The target was phospholipase C from Micromonospora. The site addressed by the nanobody (VHH) binder was a surface of strands and adjoining loops, where a hydrophobic patch lay alongside acidic and basic side chains.

Target sequence: MLDVGGDTGALIIYTGRDQHGREIEISRVDQGGAVRTHSAVRERIVRDGVFHSAVYPDLTAGLYTVWWDEETPAGTISVNGGSIAEFTWPTSPSRSA

Starting nanobody sequence: QVQLVESGGALVQPGGSLRLSCAASGFTIKFAVMRWYRQAPGKEREWVAGIIAFLDETKYEDSVKGRFTISRDDARNTVYLQMNSLKPEDTAVYYCAKAKNFDYLDEYAYWGQGTQVTVSS

Folding the sequences together gives this model.
Amino acid sequence: MLDVGGDTGALIIYTGRDQHGREIEISRVDQGGAVRTHSAVRERIVRDGVFHSAVYPDLTAGLYTVWWDEETPAGTISVNGGSIAEFTWPTSPSRSA
Amino acid sequence: QVQLVESGGALVQPGGSLRLSCAASGFTIKFAVMRWYRQAPGKEREWVAGIIAFLDETKYEDSVKGRFTISRDDARNTVYLQMNSLKPEDTAVYYCAKAKNFDYLDEYAYWGQGTQVTVSS
């Protein structure tokens, strides 16, 4: 049974072109770092231009860690039900969750 | 309990148009990645079109670009495939799919039962 929680949103992680193809992992803070979902940064071509992002559909509302790598957080972001959360990929990793 | 129900398939003449519908339940289309696939007799199932609903980003297989349009109706929780300028090679069973990953070619998905489109004179 897939999670169809009543509090569902999505997340977009914006990056520069230099991150194309990077697999970016996220996890719920309340579940620690062991259970991760990942998405690849892709070039997005839309009416007003070109940008790069990883996207995460069908997310249960909650606080998420965005991971720089297997052990290093890049930051956290709150995903609210009915909303699209946006996170900007940082220039350096975060030391805190 | 993700469910996808395709409809709208029919027999049409070359050059005709059809609109396929994919009614979804068990999740919200607005926050999903949705795709259409098709399978012609004797061939492997192939990706046709996809939409990342929350970005309004659409992509199409080269052979259908300019002829097919994927769209959605969030209020009805439904995805559409508008097919114009139909050709005999478009004959196939068309499947709606909910993607698990964000690759438009990802095979880890929930599938509907399919709807038959036949293009012949």

All structures and mutation effects were inferred from computational predictions, not measured. Residues are numbered sequentially along each chain, not by an antibody scheme.

In the starting model, binder Phe31 and Val33 in CDR1, Phe54 and Leu55 in CDR2, and Phe102 in CDR3 covered a patch including target Ala10, Ile12, Phe51, Val55, Pro57 and Ile84. Binder Glu57, Lys98 and Asp103 formed salt bridges with target Arg44, Asp58 and Arg42, respectively. Each variant was built on and compared with the current lead.

In round 1, the A32S substitution enhanced predicted affinity for the target. Binder Ala32 in CDR1 had only grazed target Pro57 and Asp58, whereas serine formed a hydrogen bond to Asp58. The hydroxyl probably gave the carboxylate a partner while adding little bulk. The mutation was carried forward.

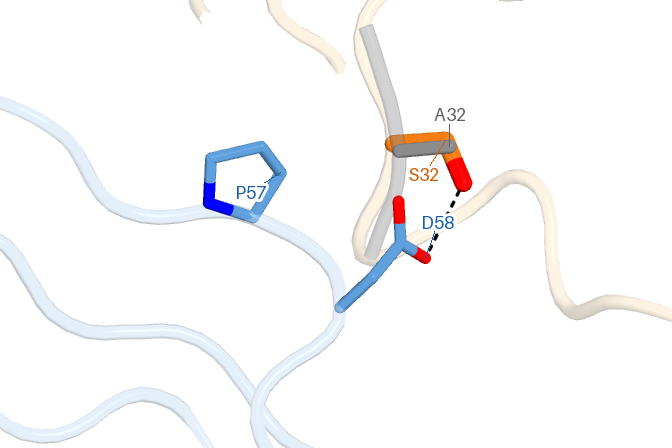
A32S beside target Pro57 and Asp58, with the old side chain gray, the new one orange and target residues blue. These views use one predicted model apiece and draw its polar contacts as dashes; only those that persist from model to model count as bonds in the text.

The model for round 2, F31L+D56M, indicated severely impaired binding. Binder Leu31 kept the backbone hydrogen bond to target Asp58 and contact with Gly82 and Ile84, but lost Gly9, Ala10 and Ser83. In CDR2, Asp56 had brushed target Val46, while methionine found no consistent partner. Reduced packing may have contributed, although the two effects were not separated.

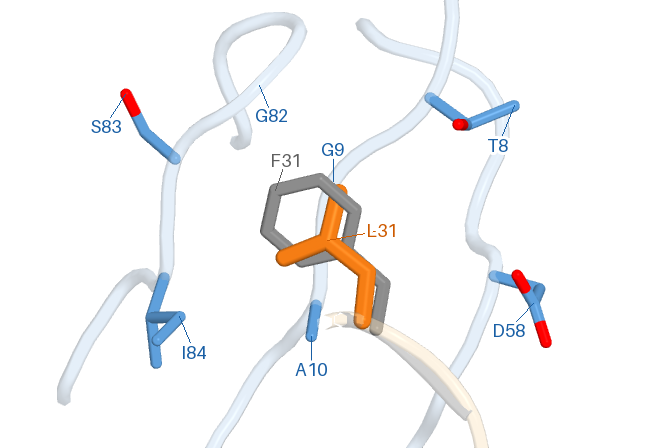
F31L among target Gly9, Ala10, Asp58, Gly82, Ser83 and Ile84.

Round 3, L55I+Y108P, was read as a gain in predicted affinity. Binder Ile55 retained target Ile12, Arg44 and Phe51 but gave up Val55, which binder Ile52 now touched. CDR3 position 108 had no persistent target contact before or after. Neither mutation could be credited alone, and both were kept.

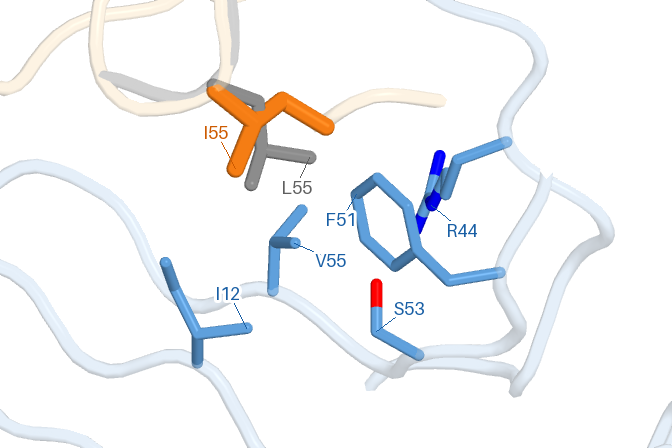
L55I with target Ile12, Arg44, Phe51 and Val55.

With E57Y+D103Q in round 4, the current lead was predicted to remain much the better binder. Binder Glu57 had rested against target Val46 and formed a salt bridge with Arg44, while binder Asp103 only skimmed target Arg42 in this lead. The variant could not be placed reliably, possibly because it removed negative charge facing these arginines.

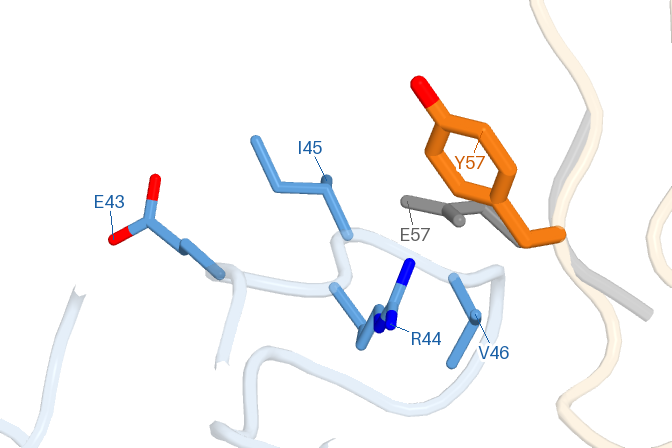
E57Y overlaid on the earlier design's pose, near target Arg44 and Val46.

Round 5 examined F31V, which enhanced modelled binding. Valine preserved packing against target Gly9, Ala10 and Gly82 and the backbone hydrogen bond to Asp58. It no longer reached target Ser83 or Ile84, but binder Lys30 now lay against the latter. A compact side chain may have fitted this surface more easily than a ring. F31V joined the current lead.

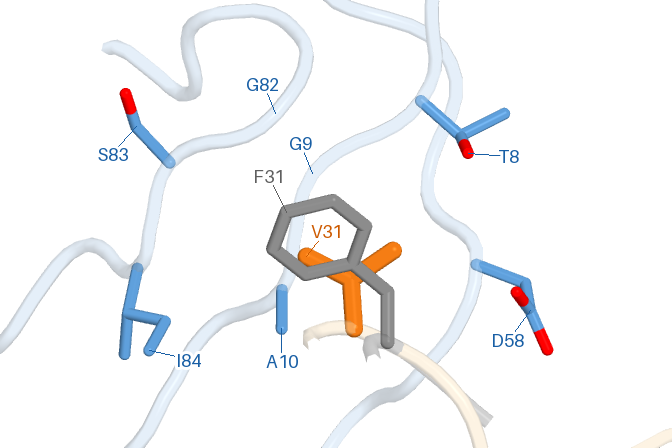
F31V among target Gly9, Ala10, Gly82, Ser83 and Ile84.

Introducing V31I+F54V in round 6 gave a much weaker predicted binder, with no dependable binding geometry. Isoleucine enlarged the side chain facing target Gly9, Ala10 and Gly82, while valine replaced a CDR2 ring that had spanned target Ala10, Ile12, Val55, Pro57 and Ile84. Loss of that hydrophobic cover was a plausible cause, but was not isolated.

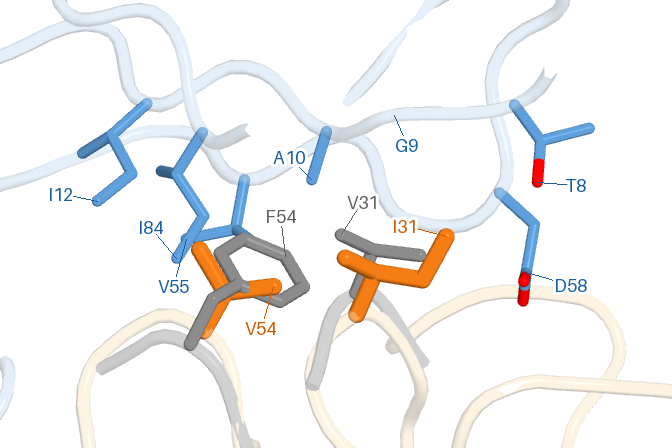
V31I+F54V with target Gly9, Ala10, Ile12, Val55 and Ile84.

In round 7, the I55D substitution sharply reduced predicted affinity. In the current lead, binder Ile55 sat among target Ile12, Arg44, Phe51 and Val55; with aspartate, the complex was poorly defined. The cost of burying a carboxylate among nonpolar groups probably outweighed any attraction to the arginine.

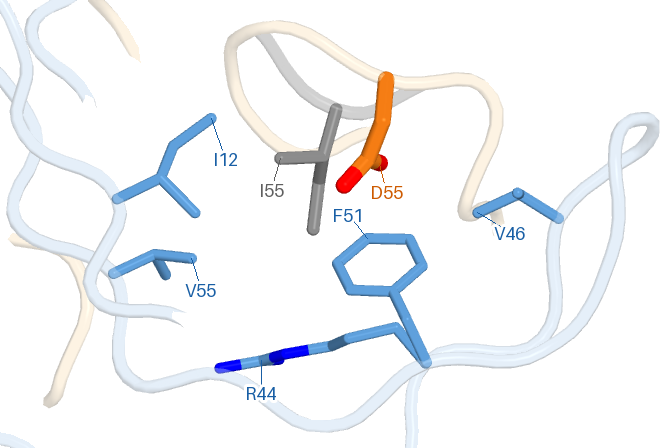
I55D overlaid on the earlier design's pose, near target Ile12, Arg44, Phe51 and Val55.

The calculation for round 8, E57W, showed greatly impaired binding and left the binder's orientation uncertain. Tryptophan could not reproduce the glutamate's salt bridge with target Arg44, and it added considerable bulk near target Val46. Either could explain why changing this position alone was so damaging.

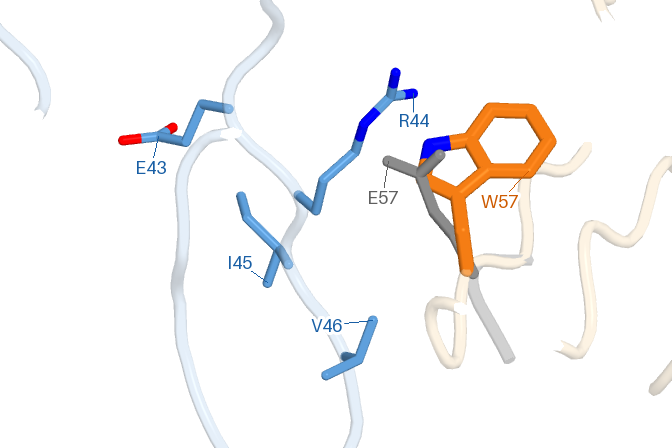
E57W overlaid on the earlier design's pose, beside target Glu43 through Val46.

Round 9, F54I, was assessed as a large loss in predicted affinity. Isoleucine touched the same target residues as phenylalanine, namely Ala10, Ile12, Val55, Pro57 and Ile84, so the contacts did not explain the result. A flat aromatic ring may have covered them more closely than a smaller, branched chain.

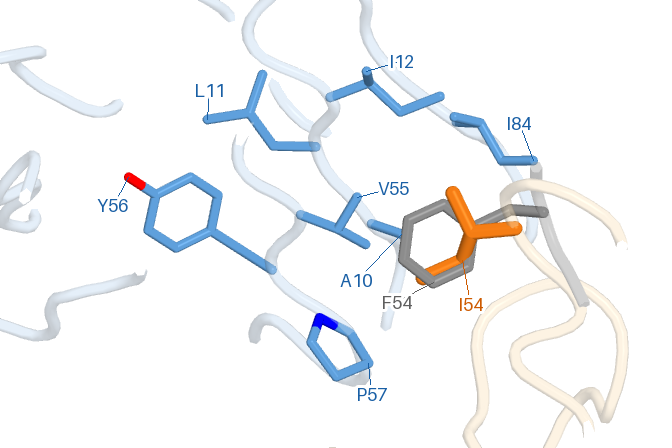
F54I with target Ala10, Ile12, Val55, Pro57 and Ile84.

With G26Y in round 10, the current lead was roughly matched in predicted binding. Neither glycine nor tyrosine at this CDR1 position engaged the target consistently, suggesting a peripheral location with room for a ring but little use for one. The mutation was not retained.

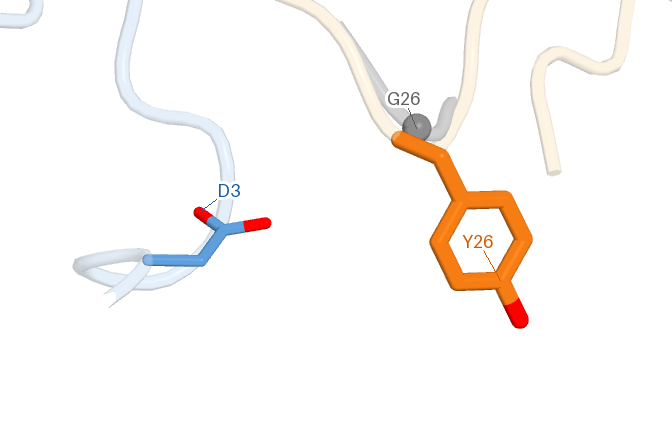
G26Y shown with target Asp3.

Round 11 tested G26Y+V33D, which strongly diminished modelled binding. Binder Tyr26 now reached target Leu2, but binder Val31 lost target Gly82. Where binder Val33 had packed against target Pro57, aspartate made only glancing contact with Pro57 and Asp58. Since G26Y alone was neutral, V33D was the likely cause, exchanging nonpolar packing for a negative charge near another.

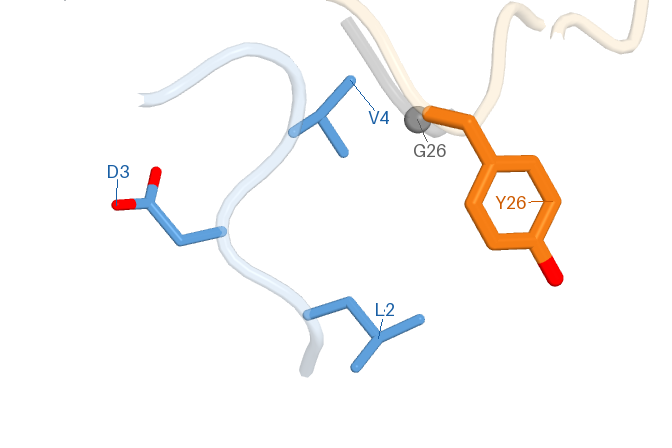
G26Y shown with target Leu2, Asp3 and Val4.

Substituting V31T in round 12 produced a weaker predicted binder. Threonine kept target Gly9, Ala10 and the backbone hydrogen bond to Asp58, but lost Gly82. Because threonine resembles valine in shape, the result suggested that a methyl group suited this spot better than a hydroxyl.

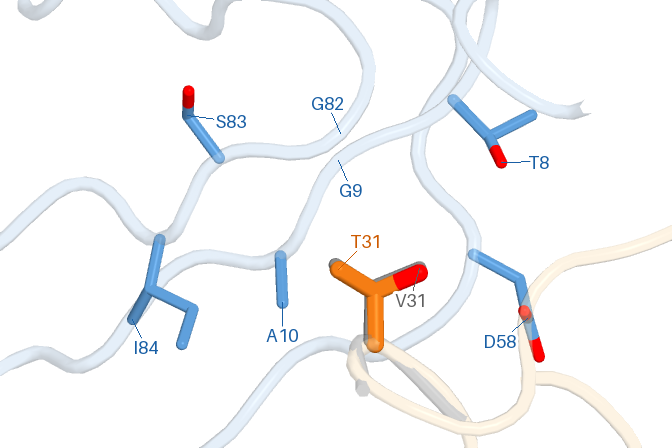
V31T among target Gly9, Ala10, Asp58 and Gly82.

In round 13, the D103E substitution was approximately neutral with respect to predicted affinity. Asp103 in CDR3 had formed a salt bridge with target Arg42; the longer glutamate lay against that residue and paired with target Arg44 instead. Binder Phe102 lost contact with target Val55. One ion pair apparently compensated for the other, and the current lead kept aspartate.

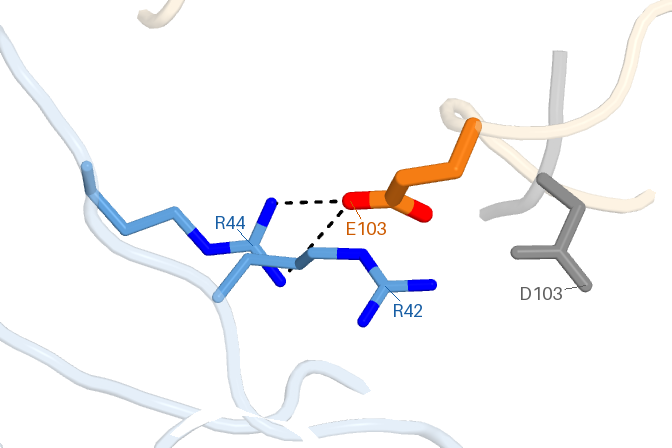
D103E with target Arg42 and Arg44.

The model for round 14, V33R+D56W, indicated impaired binding. Binder Arg33 maintained contact with target Pro57 and added a backbone hydrogen bond to Asp58, while binder Trp56 lost the aspartate's marginal contact with target Val46. The nanobody shifted: its Gly26 gained a backbone hydrogen bond with target Gly6, its Val31 reached target Ser83, and its Phe102 left target Val55. Binder Lys59 also approached target Arg42, and repulsion between them may have helped outweigh the new contacts.

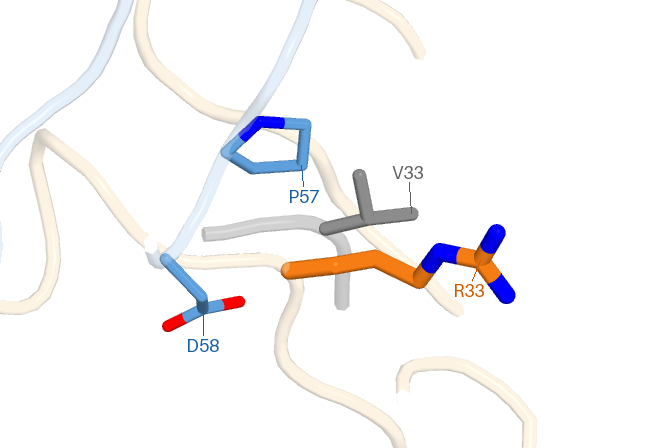
V33R beside target Pro57 and Asp58.

Round 15, I55Y, was read as a major loss in predicted affinity. The binder moved, and tyrosine retained only target Phe51, giving up Ile12, Arg44 and Val55. The space that accepted leucine or isoleucine was probably unsuited to a long, rigid ring with a polar tip.

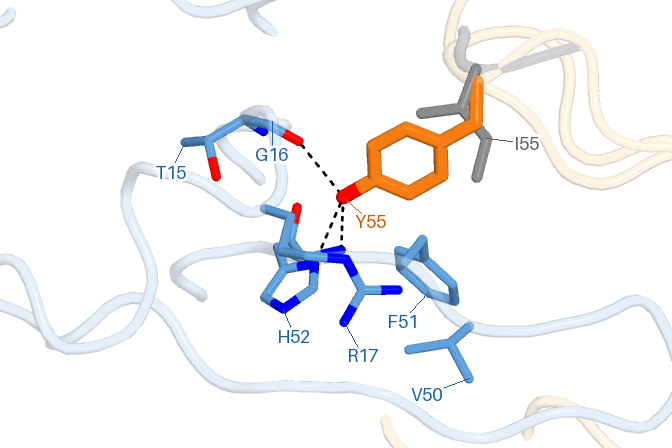
I55Y with the old binder overlaid on the new pose, near target Val50, Phe51 and His52.

Against D56L+E57P in round 16, the current lead was expected to bind far better, and no reliable complex emerged for the variant. Binder Asp56 had scarcely met target Val46, whereas binder Glu57 had packed there and paired with target Arg44. Loss of that salt bridge or distortion of CDR2 by proline could have been responsible, although a contribution from leucine was not excluded.

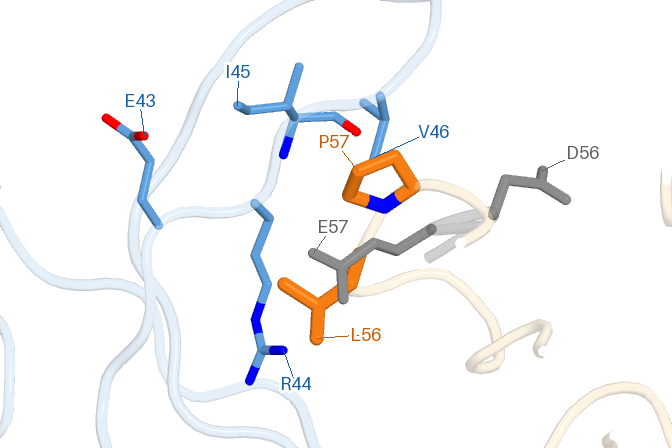
D56L+E57P overlaid on the earlier design's pose, near target Arg44 and Val46.

Round 17 examined V31L, which diminished computed binding. Leucine reproduced valine's contacts with target Gly9, Ala10, Gly82 and Asp58. Elsewhere, binder Lys30 lost target Ile84 and binder Phe102 gained target Thr37. The longer side chain may have disturbed neighbouring packing, though its own contacts offered no explanation.

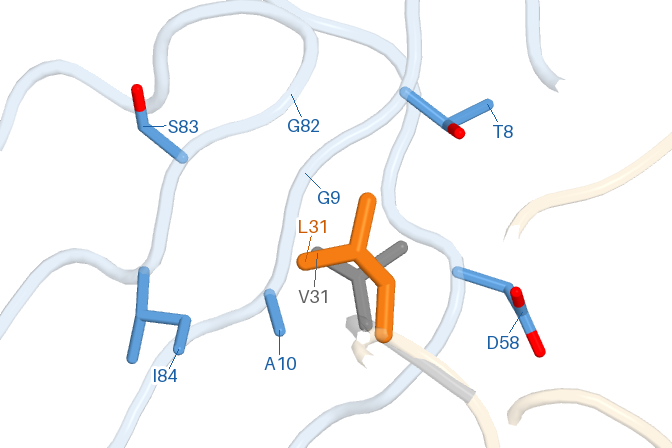
V31L among target Gly9, Ala10, Asp58, Gly82 and Ile84.

Introducing V31W+E57L in round 18 yielded a far weaker predicted binder that could not be positioned with confidence. Tryptophan probably crowded the surface valine had occupied at target Gly9, Ala10 and Gly82, while leucine removed the charge paired with target Arg44. Their separate contributions were unresolved.

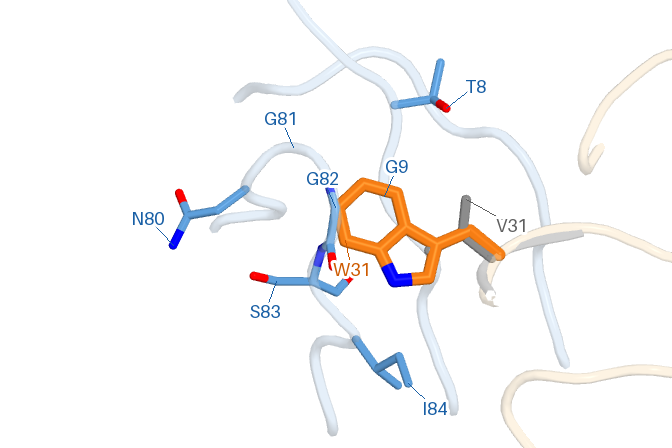
V31W overlaid on the earlier design's pose, near target Gly9, Gly82 and Ile84.

In round 19, the F102P substitution greatly enhanced predicted affinity. Phe102 in CDR3 had contacted target Ser39 and Val55, whereas proline settled against target Val55 and Pro57. The adjacent binder Asp103 also gained packing against target Arg42. Proline may have combined a compact hydrophobic contact with a backbone restraint that held the loop in a favourable shape. The mutation was retained.

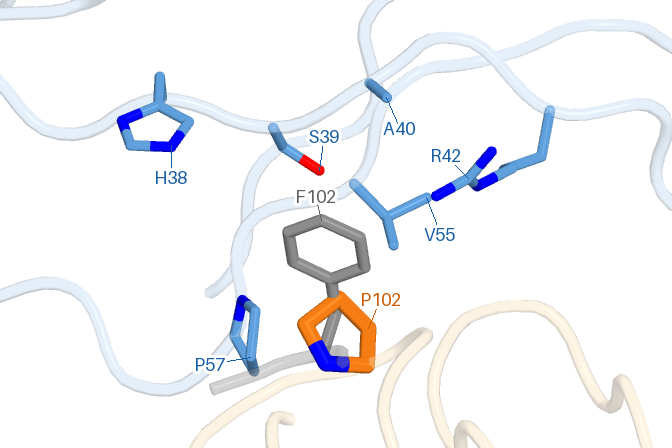
F102P with target Ser39, Arg42, Val55 and Pro57.

The best design overall carried F31V+A32S+L55I+F102P+Y108P. It was predicted to bind far better than the starting nanobody, and its interface was modelled with confidence.

Final nanobody sequence: QVQLVESGGALVQPGGSLRLSCAASGFTIKVSVMRWYRQAPGKEREWVAGIIAFIDETKYEDSVKGRFTISRDDARNTVYLQMNSLKPEDTAVYYCAKAKNPDYLDEPAYWGQGTQVTVSS

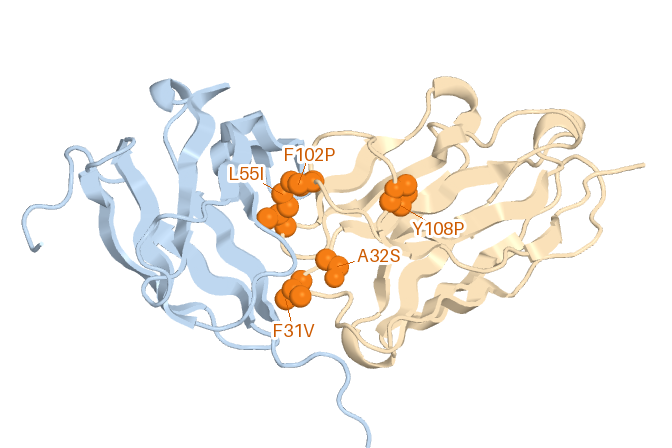
The whole final complex, with the target pale blue, the binder pale orange and side chains that differ from the start as orange spheres.

Overall, the predictions favoured a closely fitted hydrophobic centre bordered by complementary polar groups. At the centre, they preferred aromatic binder Phe54 across target Ala10, Ile12, Val55, Pro57 and Ile84, with a medium aliphatic side chain at binder position 55. Compact nonpolar residues completed the cover: binder Val31 against target Gly9, Ala10 and Gly82, and binder Val33 and Pro102 against target Pro57.

At the border, target Asp58 was met by the hydroxyl of binder Ser32, the backbone of Val31 and the charge of Lys98, which was never varied. Target Arg42 and Arg44 were best served by acidic partners: binder Glu57, and an aspartate at binder position 103, where glutamate performed similarly. Hydrogen bonds from binder Thr28 to the backbone of target Val4 and Gly5, and from binder Tyr104 to target Arg42, were also present but untested.

The predictions argued against replacing binder Phe54 with a smaller branched residue, placing aspartate at binder positions 33 or 55, or adding bulk or polarity to binder Val31 or Ile55. Every variant lacking binder Glu57 was expected to bind much more weakly. Side-chain fit and charge complementarity appeared to matter more than simply reaching additional target residues.